# Shaping a nanobody against a Schistosoma mansoni fatty acid-binding protein

The target is the 14 kDa fatty acid-binding protein of Schistosoma mansoni.

Target sequence: MSSFLGKWKLSESHNFDAVMSKLGVSWATRQIGNTVTPTVTFTMDGDKMTMLTESTFKNLSCTFKFGEEFDEKTSDGRNVKSVVEKNSESKLTQTQVDPKNTTVIVREVDGDTMKTTVTVGDVTAIRNYKRLS

Starting nanobody, numbered sequentially along the chain: EVQLVESGGGVVQPGGSLRLSCAASGFTFKEYLMSWVRQAPGKGPEWVSSIADGEDDTYYADSVKGRFTISRDNSKNTLYLQMNSLRPEDTALYYCAREGGLRPSGGNKSSQGTLVTVSS

Every structure and binding outcome here is computed from modeled complexes rather than measured.

## Around target W27 and T29

Are the binder substitutions E55→G + D57→N + L102→F good or bad for binding?

Prediction: Good. The starting nanobody has no reliable placement, whereas this candidate docks with F102 against target W27 and N57 grazing target T56. G55 makes no lasting contact. Pairing aromatic rings may help, as may shedding two negative charges, but the effects cannot be separated. This candidate becomes the template, the best design so far and the basis for comparison.

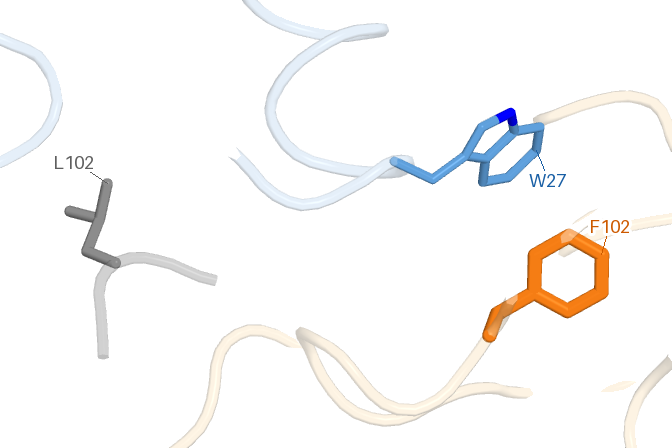
L102→F beside target W27, with the old binder overlaid on the new pose, the old side chain gray, the new one orange and the target blue. Only one of the repeated predictions is pictured each time, with dashes for its possible hydrogen bonds; some don't hold up in repeat predictions, and the text doesn't count them.

Could G100→R + G107→E + N108→P cost the binder some of its grip?

Prediction: Yes, the grip loosens. Of the replaced residues, only G100 reaches the target, brushing S26, yet the candidate loses its defined placement. Removing two glycines and adding a proline may restrict the binder loop's shape.

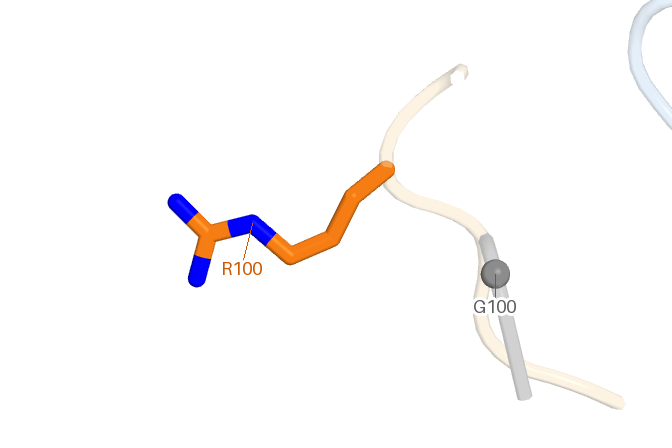
G100→R, with the old binder overlaid on the new pose and no target residue close enough to draw.

Does Y59→F + E99→L + G100→N improve complementarity at the interface?

Prediction: No, binding worsens greatly. In the template, Y59 rests against target I32 and F57 and hydrogen-bonds to the backbone of target T56, while E99 hydrogen-bonds to target T29. Phenylalanine and leucine side chains cannot make those bonds, which may explain why no convincing complex forms. N100 could also contribute.

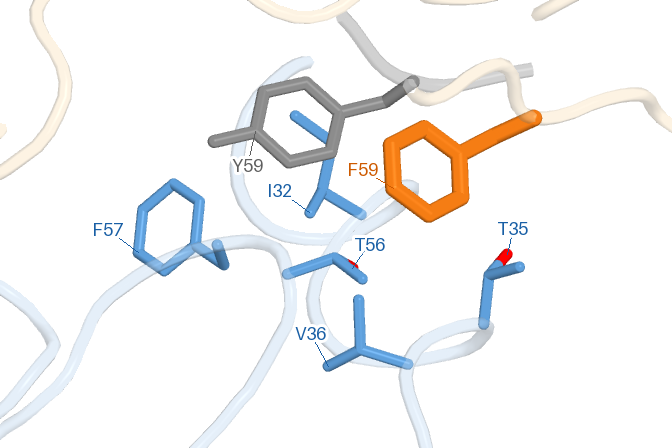
Y59→F among target I32, T35, V36, T56 and F57.

## The target loop at T56 and F57

Is the interaction likely to be reinforced by E31→D + A52→L + R103→K?

Prediction: Yes, likely reinforced. A52 has no steady partner, but the longer L52 reaches target F57, and binder N57 gains a hydrogen bond to the backbone of target T56. Binder positions 31 and 103 make no lasting contact before or after. Covering a hydrophobic ring with leucine is a plausible cause, though not an isolated one. All three substitutions enter the template.

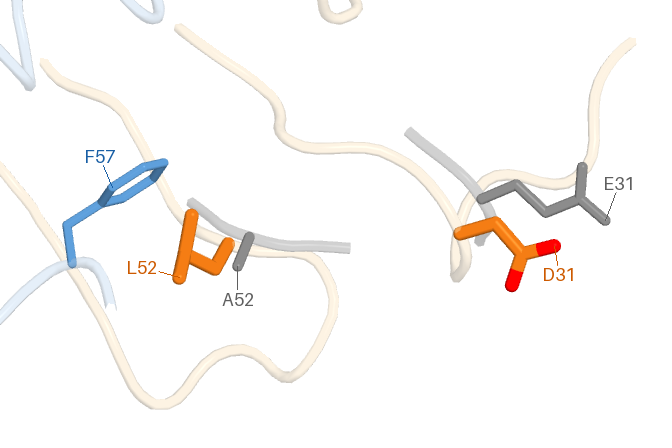
A52→L and E31→D, shown with target F57.

N57→T + G100→S + P104→W would impair recognition of the target. True?

Prediction: True, recognition is impaired. T57 lies against target T56 but lacks asparagine's backbone hydrogen bond. W104 only grazes target W27, where proline sits snugly, and S100 loses the light touch on target S26. Binder Y59 and E99 gain hydrogen bonds, but Y59 stops packing against target F57. The new bonds apparently cannot offset the losses.

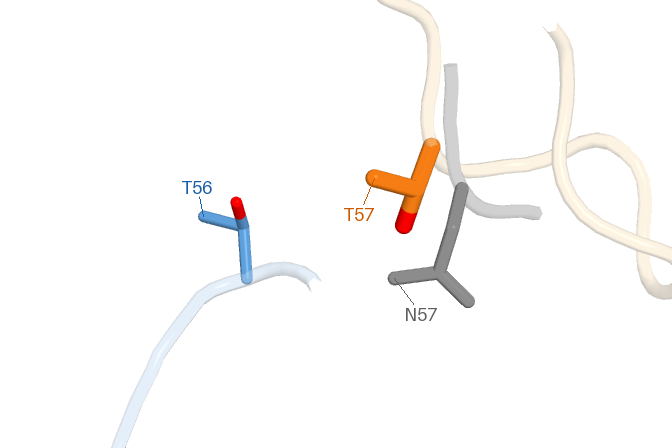
N57→T beside target T56.

Is the D53→P + N108→M candidate going to bind worse?

Prediction: No, about equally. Neither position engages the target before or after. Elsewhere, binder W47 gains contact with target T35 while L52 leaves target F57, possibly an even trade. The template stays.

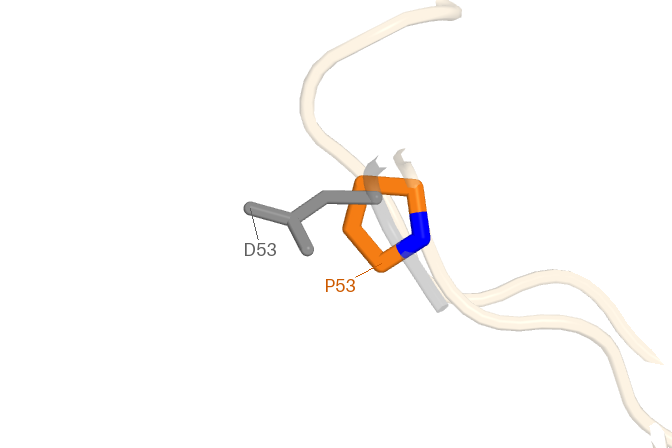
D53→P, with no target residue close enough to draw.

## The target helix from W27 to I32

Is S50→M + E99→L + F102→E good or bad for binding?

Prediction: Very bad. The template sets S50 against target I32, E99 against target T29 and F102 against target W27, but the candidate has no dependable docking position. Methionine may crowd a small space, leucine cannot keep the hydrogen bond, and glutamate puts a charge where an aromatic ring lay. Any of these could be responsible.

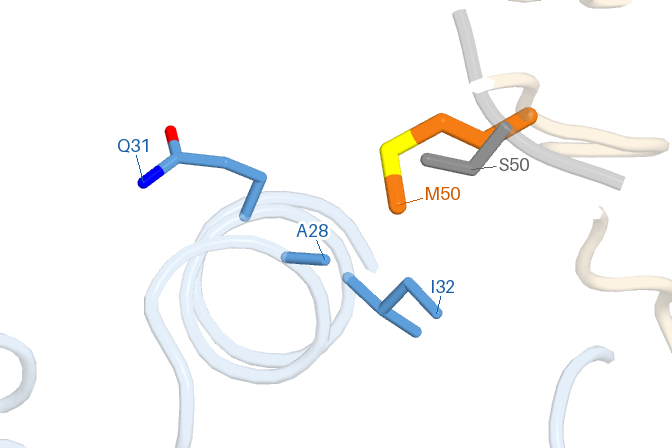
S50→M near target A28, Q31 and I32.

Could N57→Y + E99→Y + G100→S weaken the binder's hold?

Prediction: Yes, the hold loosens sharply. Bulky tyrosines replace the residues that hydrogen-bond to target T56 and T29, and no clear binding mode remains. Another severe loss involving binder E99 suggests that glutamate suits this spot, although it has not been changed alone.

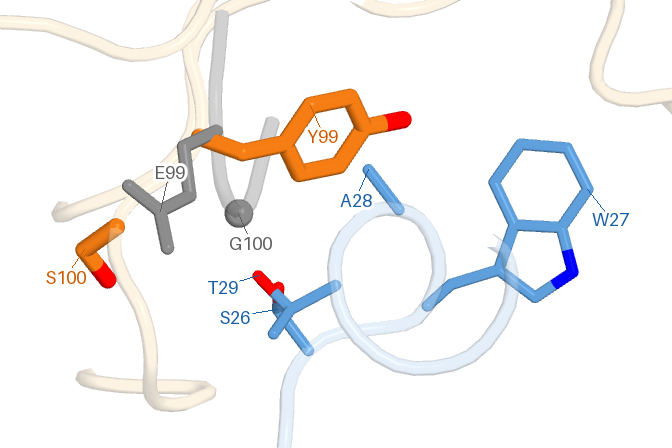
E99→Y and G100→S near target S26, W27, A28 and T29.

## The edge near target S26

Does T58→S + G100→K + S105→G improve the fit to the target?

Prediction: No, binding is essentially unchanged. Lysine's long side chain leans on target S26, which glycine only brushes, and binder W47 meets target T35. Binder positions 58 and 105 remain unengaged. Position 100 can evidently accept a large residue in this setting, but the extra contact brings no clear gain, and the template is kept.

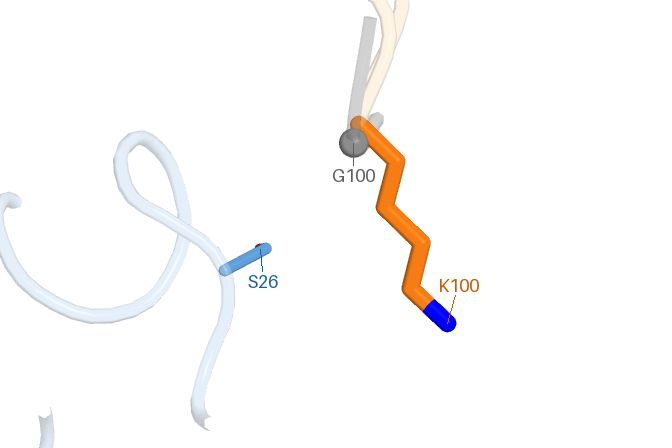
G100→K beside target S26.

Is K30→R + G100→S + K103→R likely to strengthen the interaction?

Prediction: No, it likely undermines it. Unlike K103, R103 engages the target, forming a salt bridge with D98, a hydrogen bond to the L23 backbone and contacts with G24 and the like-charged R78. Binder R30 stays unengaged, and S100 skims target S26. The binder shifts, however: F102 and P104 leave target W27, and E99 loses its bond to target T29. Those losses, perhaps with charge repulsion, seem to outweigh the new contacts.

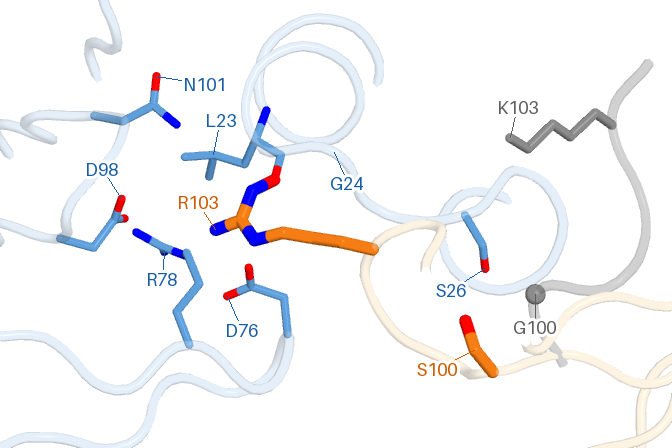
K103→R and G100→S with target residues including L23, G24, R78 and D98, the old binder overlaid on the new pose.

## The target's rings, W27 and F57

Y59→H + F102→A + P104→L would impair recognition. True?

Prediction: Not true; recognition stays about steady. H59 keeps tyrosine's contacts with target I32, T56 and F57, but loses V36 and the backbone bond to T56. A102 no longer reaches target W27, and L104 hardly does. Binder N57 gains a bond to the backbone of target F57, while E99 exchanges its bond to target T29 for contact with A28. These gains may compensate, but the template stays.

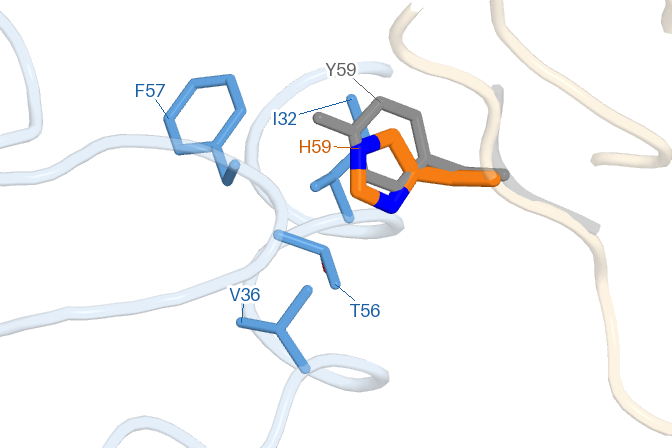
Y59→H among target I32, V36, T56 and F57.

## The periphery of the interface

Will the S105→G + G106→S candidate bind worse?

Prediction: No, slightly better. Neither position holds a contact before or after, so contacts do not explain the gain. Moving the glycine may subtly alter the binder loop's flexibility. This candidate becomes the template.

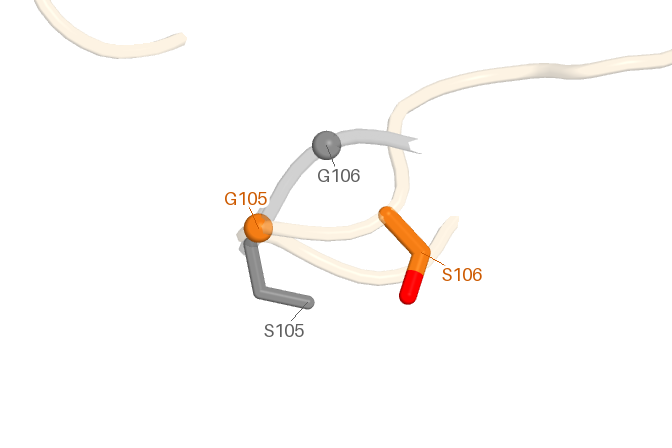
S105→G and G106→S, with no target residue within drawing range.

Is G100→S + K103→R + G107→E good or bad for binding?

Prediction: Very bad. The replaced residues offer only G100's faint touch on target S26, yet the candidate finds no reliable placement. Lost contacts explain little here, although S100 and R103 also occur together in the earlier candidate that shifts away from target W27.

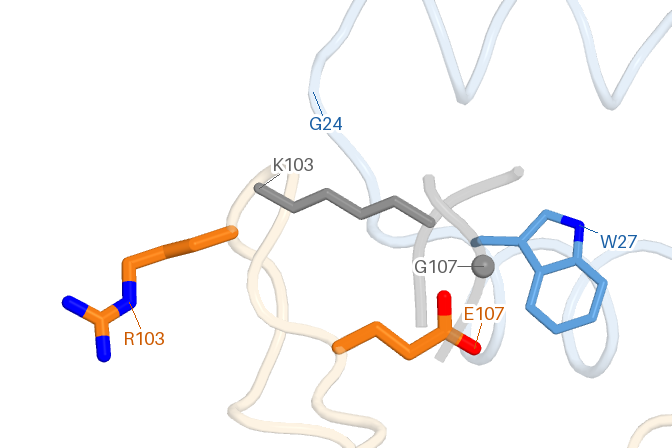
K103→R and G107→E with target G24 and W27, the old binder overlaid on the new pose.

Could K30→S + D53→P + G107→E cost the binder some grip?

Prediction: No, the grip stays much as before. None of these positions engages the target in either design, though binder W47 picks up target T35. E107 is tolerated here, so it is unlikely to explain the earlier losses alone. The template is unchanged.

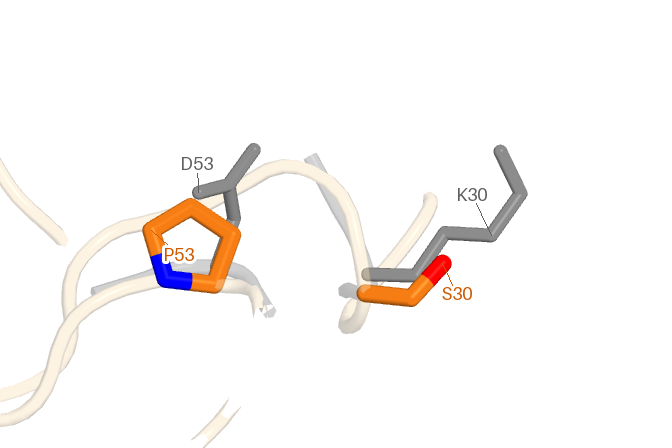
K30→S and D53→P, with no target residue near enough to show.

## What this target wants from a binder

The best design carries E31→D + A52→L + E55→G + D57→N + L102→F + R103→K + S105→G + G106→S. It is predicted to bind far better than the start, with moderate confidence in its modeled interface.

Final sequence: EVQLVESGGGVVQPGGSLRLSCAASGFTFKDYLMSWVRQAPGKGPEWVSSILDGGDNTYYADSVKGRFTISRDNSKNTLYLQMNSLRPEDTALYYCAREGGFKPGSGNKSSQGTLVTVSS

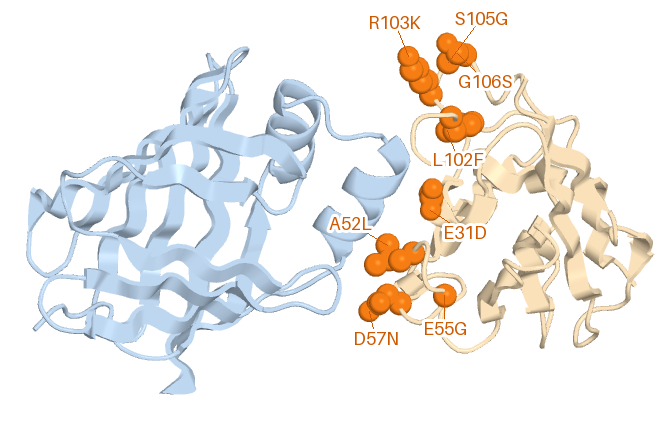
The whole final complex, with the target pale blue, the binder pale orange and side chains that differ from the start as orange spheres.

The predictions favor covering two hydrophobic patches. Target W27 is met by binder V37, W47, F102 and P104. At the other patch, the binder's small S50 fits against target I32, aliphatic L52 meets target F57, and the ring of Y59 spans both. There is some latitude, since H59, A102 and L104 are tolerated together.

They also favor polar partners beside these patches: binder N57 for the backbone of target T56, and E99 near target T29. Every candidate replacing E99 fares far worse, although each carries other substitutions and the hydrogen bond itself is not always needed.

The predictions disfavor combinations that add bulk at binder position 50, charge at 102 or tryptophan at 104, or that pair S100 with R103. New contacts at the rim appear to be poor compensation when the binder slips off target W27.